# A helical minibinder for a Nocardia HIT domain protein

The surface that this binder covers on its target, a HIT domain-containing protein from Nocardia, centres on a strand bearing a valine and a run of arginines. A helix flanks it on one side and loops on the other, so the site mixes nonpolar patches, positive charge and exposed backbone.

Target sequence: MSSSDGAVIVNPIGSQQLLLPLDWPNESVQLDSTTHRDSPTSPDPACIFCRHSDPSVNTVVRRRGTMYARLDNYPASKGHIEIVPFRHILSFFDMTERETRDLHILAQTMRDTLDVKYRPDGFTIGVNDGSAAGRTVPHLHLHIIPRWHGDVPDPRGGIRRVFSECDPDSWS

Starting binder, 78 residues: DDDDKSDANLKAIEDFEFMLLAVAQIGDDGDPDDIEDLEFLISHYEARLKQTKKRRQRRIIKRIISTLKRKLRRARAQ

Predicted starting complex, target first:
């Protein structure tokens, strides 16, 4: 049974404030004017990803137009990189058409470089879009994480394992 | 004190070797996007070199910069 116990139906439009308790919120969802639909127009000097020209915070490996590739500071696996727009935008869904093209082209370039250097057997690729998905830096960054056979005991589930109860054995 | 053998130094060396490989694959056929990329990366690695003290790391960064500058000269000549 899923009811609005202590929570309210989200009424997200207008001047909503987003305060989300563990269950569905009983407080108004708030969307400020700086949400993913109103991308920032200038860099934020406090954002580490906007500081792309500062090598003390960013090790930039490659650039393609509107996007750059950087080494992840806390790599999940050897060769873990991120592809990041120069423009300070929050969401995967805020990209322009050119940014989307540049991201894909740069991802292909980086896949090829990673293949040569590390010979991975595959990649986990994804975006944590929004704080609910675990994003801690509010600037779009796409992860490319090299994978090898045997790097975990059971790789089935892939990105579903963001939920600890993922049970691939139940899929048959 | 054994900084040359430290895990942090060895990781930095491996990362710079990866970067050297990545920049070696940039084209030099005069593509305007590649020229812009090369110029950005040269500035970035020159700034990194100023902040780098370890001799082997500096040597690899210098190789990265030299490779980028050669590619930029070739791209501009197209």
């Amino acid at each position: 049974m899923s009811s609005s116990d202590g929570a309210v139906i989200v009424n997200p439009i207008g001047s909503q404030q987003l305060l989300l308790p563990l269950d569905w919120p009983n407080e108004s969802v708030q969307l400020d004017s700086t949400t993913h639909r109103d991308s920032p127009t200038s860099p934020d000097p406090a954002c580490i990803f906007c500081r792309h020209s500062d090598p003390s915070v960013n090790t930039v490996v490659r650039r393609r137009g509107t996007m750059y590739a950087r080494l992840d500071n806390y790599p999940a696996s050897k060769g873990h990189i991120e592809i990041v727009p120069f423009r300070h935008i929050l969401s995967f869904f805020d990209m322009t058409e050119r940014e989307t093209r540049d991201l894909h082209i740069l991802a292909q370039t980086m896949r090829d470089t990673l293949d040569v250097k590390y010979r991975p057997d595959g990649f986990t690729i994804g975006v944590n879009d929004g704080s609910a998905a675990g994003r801690t830096v509010p600037h779009l960054h796409l992860h490319i994480i090299p994978r090898w056979h045997g790097d975990v005991p059971d790789p089935r589930g892939g990105i579903r394992r963001v939920f600890s109860e993922c049970d691939p054995d139940s899929w048959s | 004190d054994d900084d040359d053998k430290s895990d942090a130094n060895l990781k930095a060396i491996e990362d710079f070797e990866f970067m050297l490989l990545a920049v070696a694959q940039i084209g030099d056929d005069g593509d305007p996007d590649d020229i812009e990329d090369l110029e950005f990366l040269i500035s970035h690695y020159e700034a990194r070199l100023k902040q780098t003290k370890k001799r082997r790391q500096r040597r690899i960064i210098k190789r990265i910069i030299s490779t980028l500058k050669r590619k930029l000269r070739r791209a501009r000549a197209q």

All structures and changes in binding described here are computed predictions, not measurements. Each mutant is compared with the parent sequence, the best design so far, and its substitutions carry forward only if it improves on that parent.

## The two helices and the target's central strand

The first mutant has threonine in place of Ala22 and tryptophan in place of Asp37. Ala22, on the binder's first helix, grazes target Val61, Arg62 and Thr113, while Asp37, on the second, forms a salt bridge with target Arg63. The pair is predicted to be harmful. Thr22 hydrogen-bonds to the backbone of target Val61, and Trp37 lies against target Val60, Arg62 and Arg63. However, Arg63 loses its salt bridges to binder positions 36 and 37, which probably outweighs the new contacts.

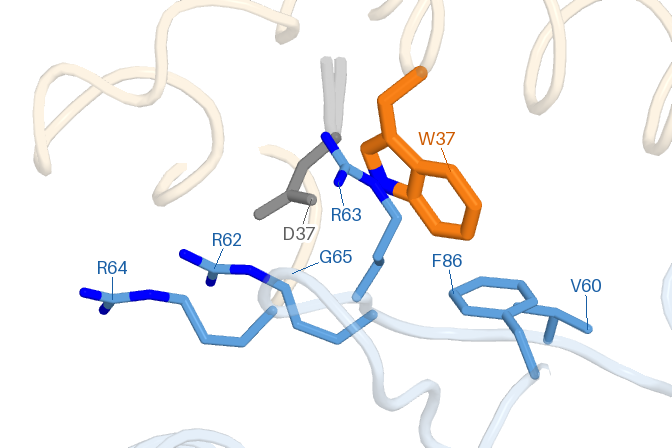
Tryptophan in place of Asp37 near target Val60, Arg62 and Arg63, with the old side chain gray, the new one orange and target residues blue. In every panel, a dashed line is a polar contact in that particular model; a bond that most other predictions lack is treated as absent in the text.

The next mutant puts lysine in place of Glu14 and leucine in place of both Asp15 and Phe18. Glu14 pairs with target Lys78, Asp15 touches target Leu71, and Phe18 nestles among target Val61, Leu71, Met110, Thr113, Leu114, Lys117 and Tyr118. By the model, this mutant is far less likely to bind. It has no reliable placement. Charge repulsion and an underfilled pocket are both plausible causes.

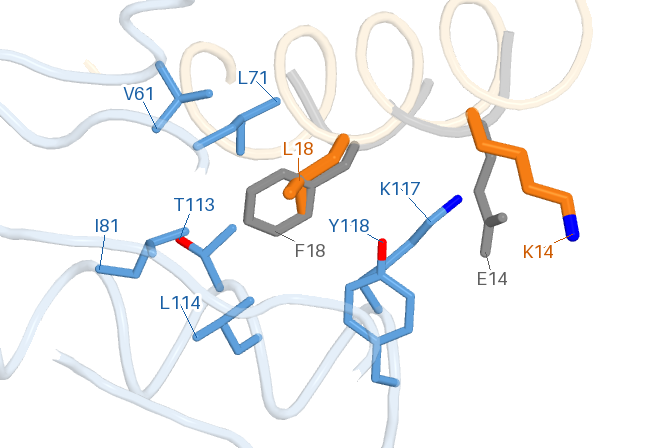
Leucine in place of Phe18 and lysine in place of Glu14, with target Leu71, Leu114 and Tyr118.

Valine in place of Phe40 removes a ring that contacts target His52, Val60, Arg63 and Phe86. The result is a poorer predicted binder. Of those partners, valine keeps only Arg63, apparently being too short to span the patch.

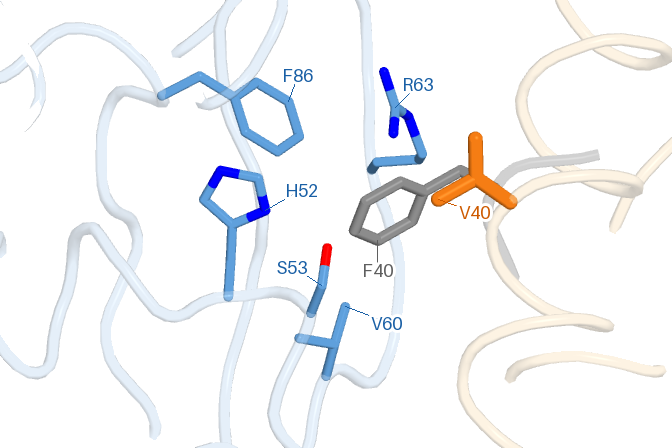
Valine in place of Phe40, with target His52, Val60, Arg63 and Phe86.

Lysine in place of Asp37 reverses a charge paired with target Arg63. This substitution is expected to reduce affinity greatly. The model finds no convincing complex, probably because an attraction has become a repulsion beside a row of arginines.

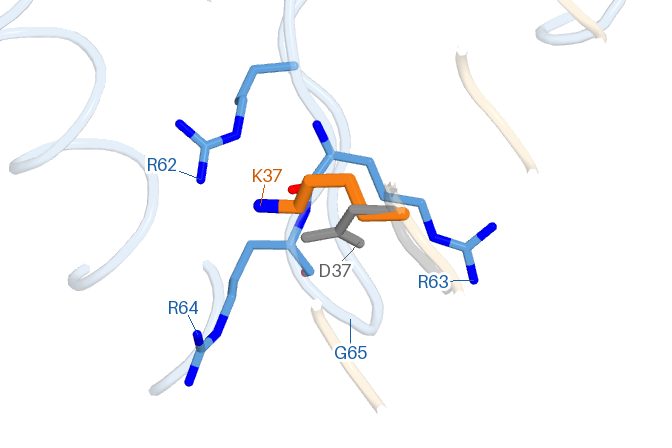
Lysine in place of Asp37, overlaid on the parent's pose beside target Arg62, Arg63 and Arg64.

Another mutant combines tyrosine in place of Lys11, methionine in place of Ala22 and asparagine in place of Phe40. Lys11 brushes target Pro75, Ala22 sits near target Val61 and Thr113, and Phe40 covers the patch around target Phe86. The combination is predicted to be very harmful, and its bound arrangement is uncertain. Losing the ring may contribute, as with valine, and methionine may crowd its site.

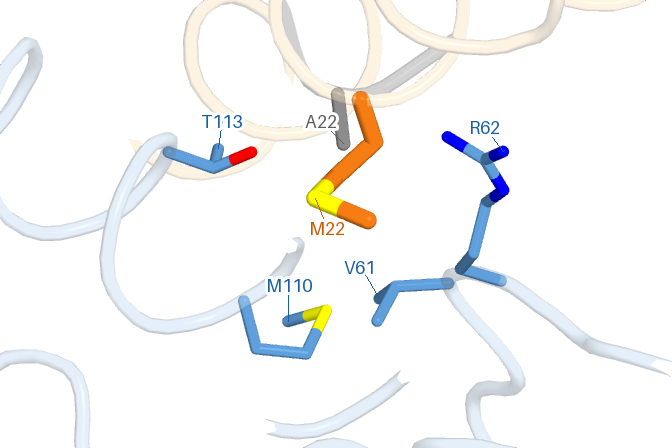
Methionine in place of Ala22, with target Val61, Arg62, Met110 and Thr113.

Next come phenylalanine in place of Asp15, isoleucine in place of Phe40 and glutamine in place of Ala47. The original residues meet the target at Leu71, the Phe86 patch and Pro55, respectively. This is a much poorer predicted binder, with no dependable structure. Isoleucine may be an inadequate stand-in for a flat ring, although its effect cannot be separated from the others.

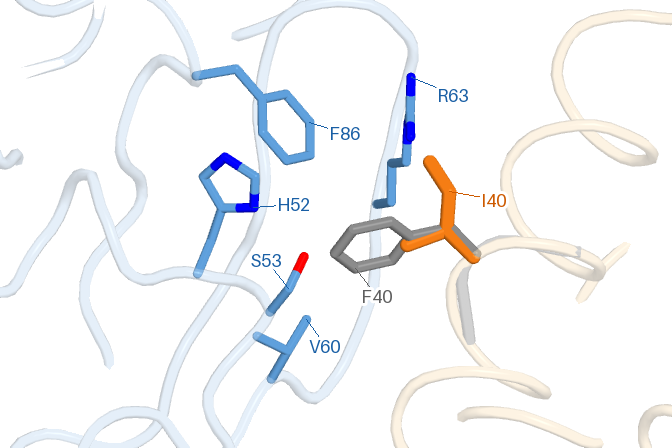
Isoleucine in place of Phe40, overlaid on the parent's pose near target His52, Val60 and Phe86.

Aspartate in place of Glu36 shortens the other acid that pairs with target Arg63. The change is predicted to be harmless but offers no gain, so the parent sequence stays. Asp36 only just reaches the arginine, suggesting that this salt bridge is dispensable.

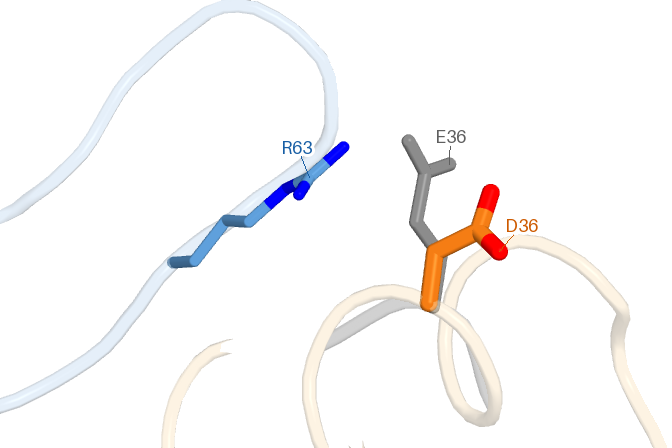
Aspartate in place of Glu36, beside target Arg63.

## The connecting loop and its flanking helices

One mutant carries aspartate in place of Ile26, tyrosine in place of Asp37 and tryptophan in place of Tyr45. Ile26, in the binder's loop, rests on target Arg62, Asp37 pairs with target Arg63, and Tyr45 hydrogen-bonds to the backbone of target Val60. Binding becomes far less likely, by the model, and no trustworthy complex emerges. Losing the charge at position 37 is a possible cause, in keeping with the earlier substitutions there.

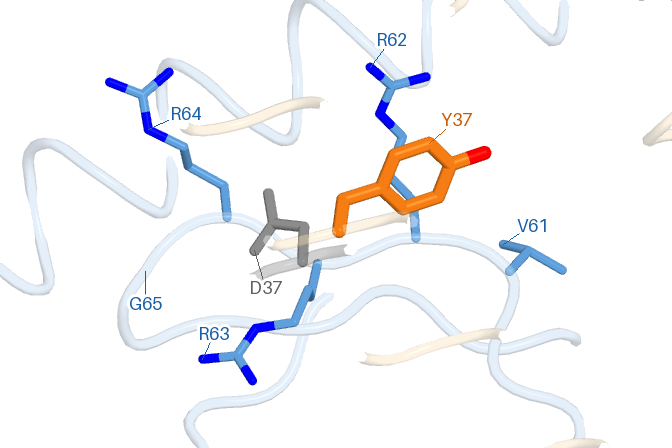
Tyrosine in place of Asp37, with target Arg62, Arg63 and Arg64.

Proline in place of Ile26 alters only the loop residue resting on target Arg62. It is expected to reduce affinity. Proline makes no lasting contact, and the binder shifts: it gains contacts with target Tyr118 and Thr113, but Glu14, Asp15 and Phe18 part from target Lys78, Leu71 and Val61, respectively. Proline's constrained backbone may reshape the loop and displace the first helix.

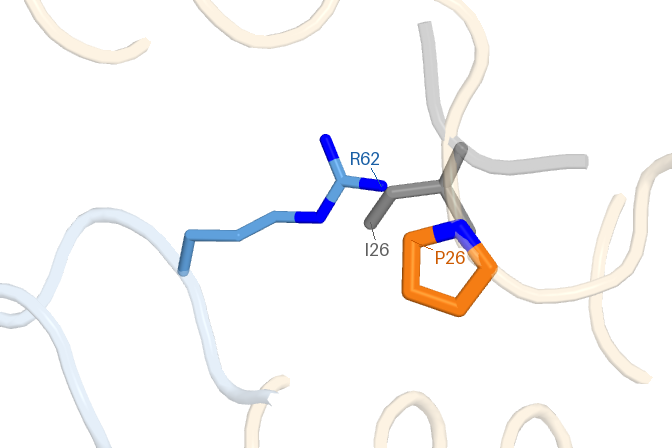
Proline in place of Ile26, near target Arg62.

Alanine in place of Met19 trims a side chain lying against target Thr59 and Val61. The substitution is predicted to be helpful, and this mutant becomes the parent sequence. Ala19 only grazes Val61, while binder Lys11 now hydrogen-bonds to the backbone of target Asp72 and contacts target Asn73 and Pro75. The long methionine may fit awkwardly here, though the contacts do not establish the cause.

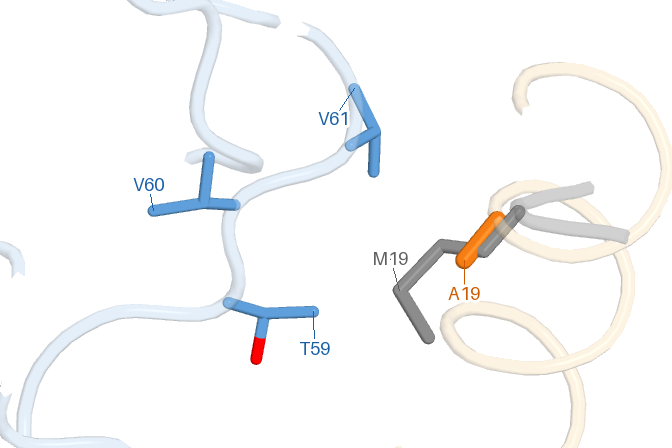
Alanine in place of Met19, with target Thr59, Val60 and Val61.

Phenylalanine in place of Leu41 enlarges a residue that touches target Val60 in this parent. Predicted binding is about the same, and leucine is retained. The ring extends along the target from Val60 to Arg63, but binder Phe40 loses touch with target Phe86, so gains and losses may cancel.

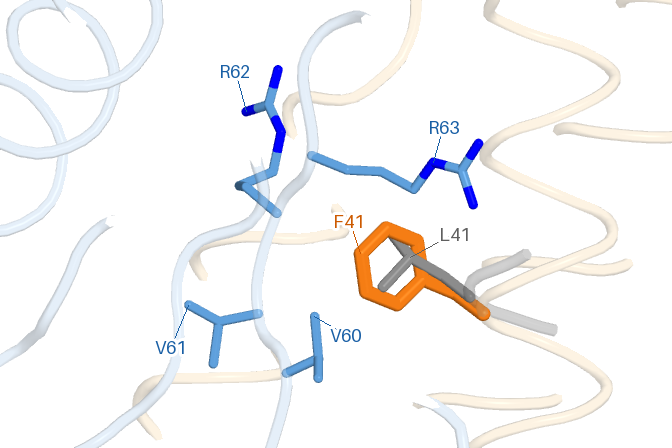
Phenylalanine in place of Leu41, with target Val60 through Arg63.

The following mutant has tyrosine in place of Glu14, serine in place of Phe40 and leucine in place of Tyr45. In the parent, Glu14 lightly touches target Lys78 and Tyr118, Phe40 covers its usual patch, and Tyr45 bonds to the backbone of target Val60. A large loss of affinity is expected, and the model cannot place the binder with confidence. Serine offers little nonpolar surface and leucine's side chain cannot hydrogen-bond, so several losses may add up.

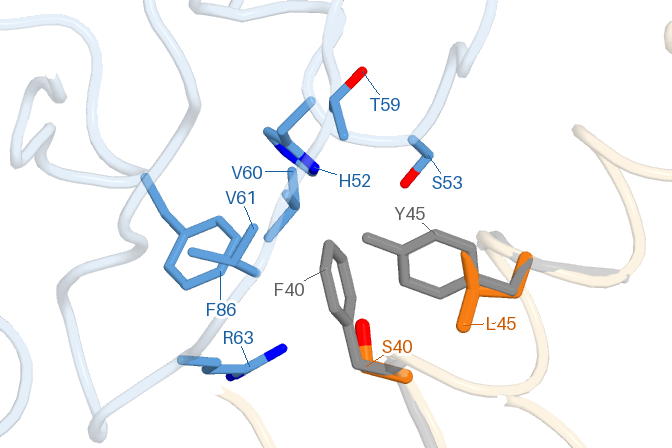
Serine in place of Phe40 and leucine in place of Tyr45, overlaid on the parent's pose near target His52, Val60 and Phe86.

Within the loop, tyrosine in place of Asp31 accompanies phenylalanine in place of Asp33. Asp31 forms a salt bridge with target Arg64, while Asp33 skims target Arg98. This mutant is a better predicted binder, and both substitutions join the parent sequence. Tyr31 lies against target Gln108, Thr109 and Asp112, hydrogen-bonding to Asp112 and the Gln108 backbone. Binder Pro32 gains contacts with target Arg64 and Ile105, whereas Phe33 only brushes Arg64. The broader footing on the target helix probably helps, although neither substitution is tested alone.

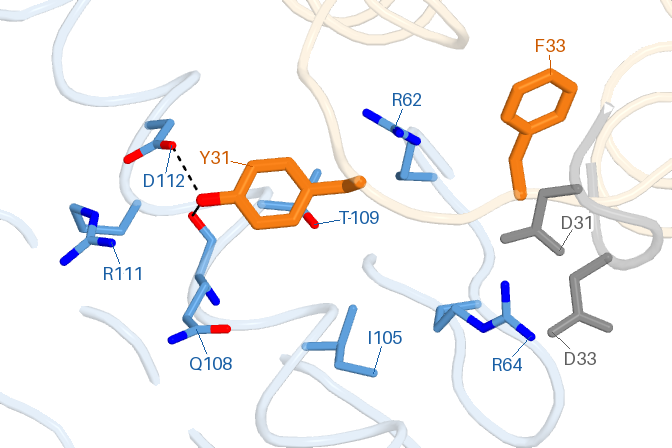
Tyrosine in place of Asp31 and phenylalanine in place of Asp33, with the old binder overlaid on the new pose near target Arg64, Gln108 and Asp112.

## The interface rim and its hydrogen bonds

On the first helix, a mutant introduces proline in place of Asp7, leucine in place of Phe16 and alanine in place of Val23. Asp7 and Phe16 have no persistent target contact, and Val23 grazes target Val61. By the model, this mutant is more likely to bind, so all three substitutions carry forward. None of the new residues steadily touches the target, though binder Glu14 and Gln25 settle against target Tyr118 and Thr113, respectively. The contacts do not clearly explain the gain, which may be indirect.

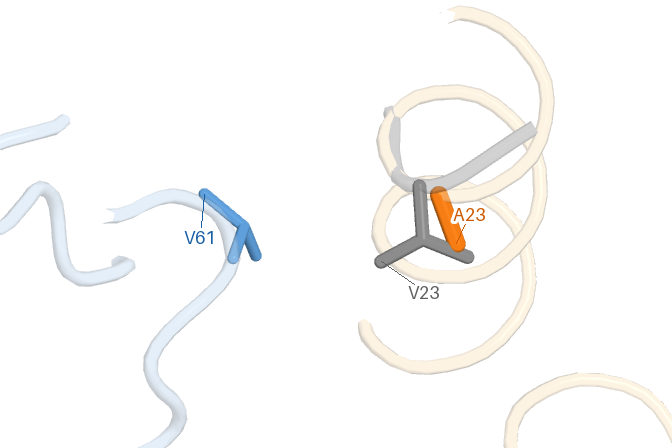
Alanine in place of Val23, near target Val61.

Methionine in place of Gln25, arginine in place of Tyr45 and asparagine in place of Gln51 come together. The original residues hydrogen-bond to target Thr113, the Val60 backbone and the Ser56 backbone, respectively. The set is predicted to be severely harmful and yields no well-defined complex. Disrupted hydrogen bonds, or added positive charge near a basic strand, could be responsible.

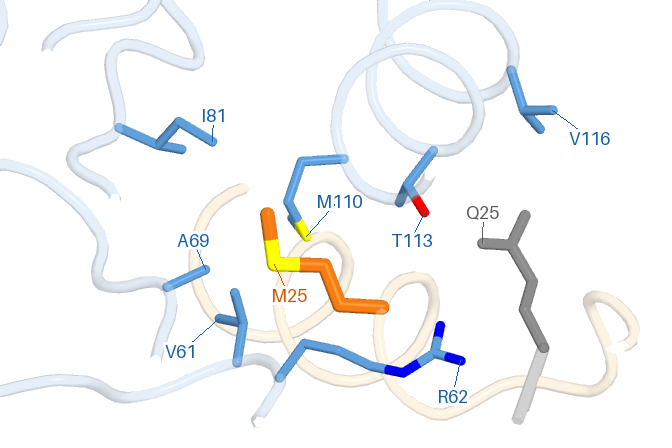
Methionine in place of Gln25, overlaid on the parent's pose near target Met110, Thr113 and Val116.

Isoleucine in place of Ala19 adds bulk where the parent lightly meets target Val61. Expected affinity is essentially unchanged, so alanine stays. Ile19 makes only glancing contact with target Thr59, Val60 and Val61. Binder Lys11 loses its contacts with target Asp72, Asn73 and Pro75, which suggests that they are not the main reason alanine improves on methionine.

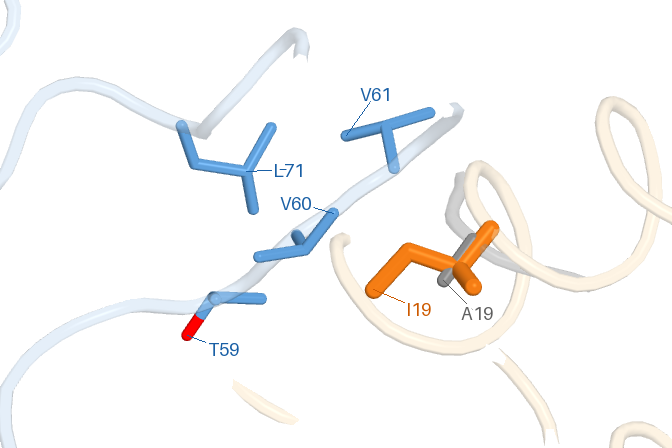
Isoleucine in place of Ala19, with target Thr59, Val60 and Val61.

Tyrosine in place of His44 changes a ring that hydrogen-bonds to the target backbone at His52, Asn58 and Val60. The substitution is predicted to be harmless, without improving on the parent, and histidine is kept. Tyr44 preserves the bonds to Asn58 and Val60 and still rests against target Pro55, which may explain why either ring serves.

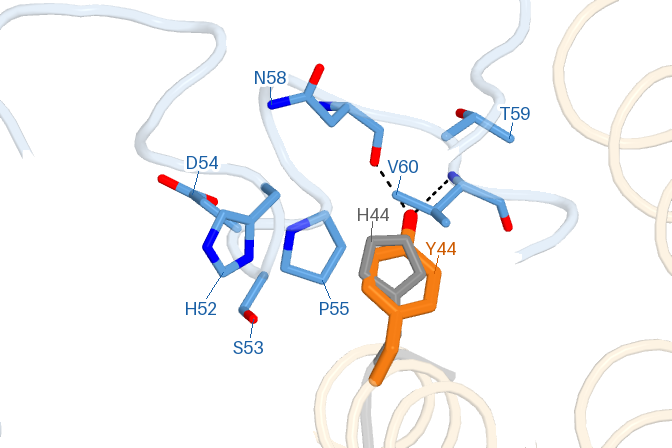
Tyrosine in place of His44, with target His52, Pro55, Asn58 and Val60.

## The interface as a whole

The best design differs from the start by Pro7, Leu16, Ala19, Ala23, Tyr31 and Phe33, and is a far better predicted binder.

Final sequence: DDDDKSPANLKAIEDLEFALLAAAQIGDDGYPFDIEDLEFLISHYEARLKQTKKRRQRRIIKRIISTLKRKLRRARAQ

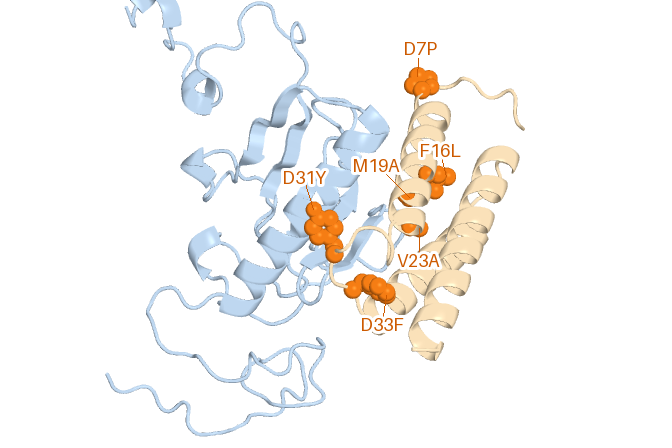
The final complex, with the target pale blue, the binder pale orange and side chains that differ from the start as orange spheres.

The predictions favor an acidic residue at binder position 37, facing target Arg63, and phenylalanine at 40, spanning target His52, Val60, Arg63 and Phe86. They also prefer isoleucine to proline at 26, and alanine or isoleucine to methionine at 19. These preferences have the clearest support, because single substitutions test them.

The modelled contacts and combined substitutions suggest, less firmly, keeping binder Phe18 in its largely nonpolar pocket, Tyr31 against the target helix, and the hydrogen bonds of binder Gln25, Tyr45 and Gln51. The binder has some latitude for a shorter acid at 36, a larger nonpolar residue at 41 and tyrosine at 44. The changes that the predictions most clearly disfavor are a positive charge at 37, a small side chain at 40 and proline at 26.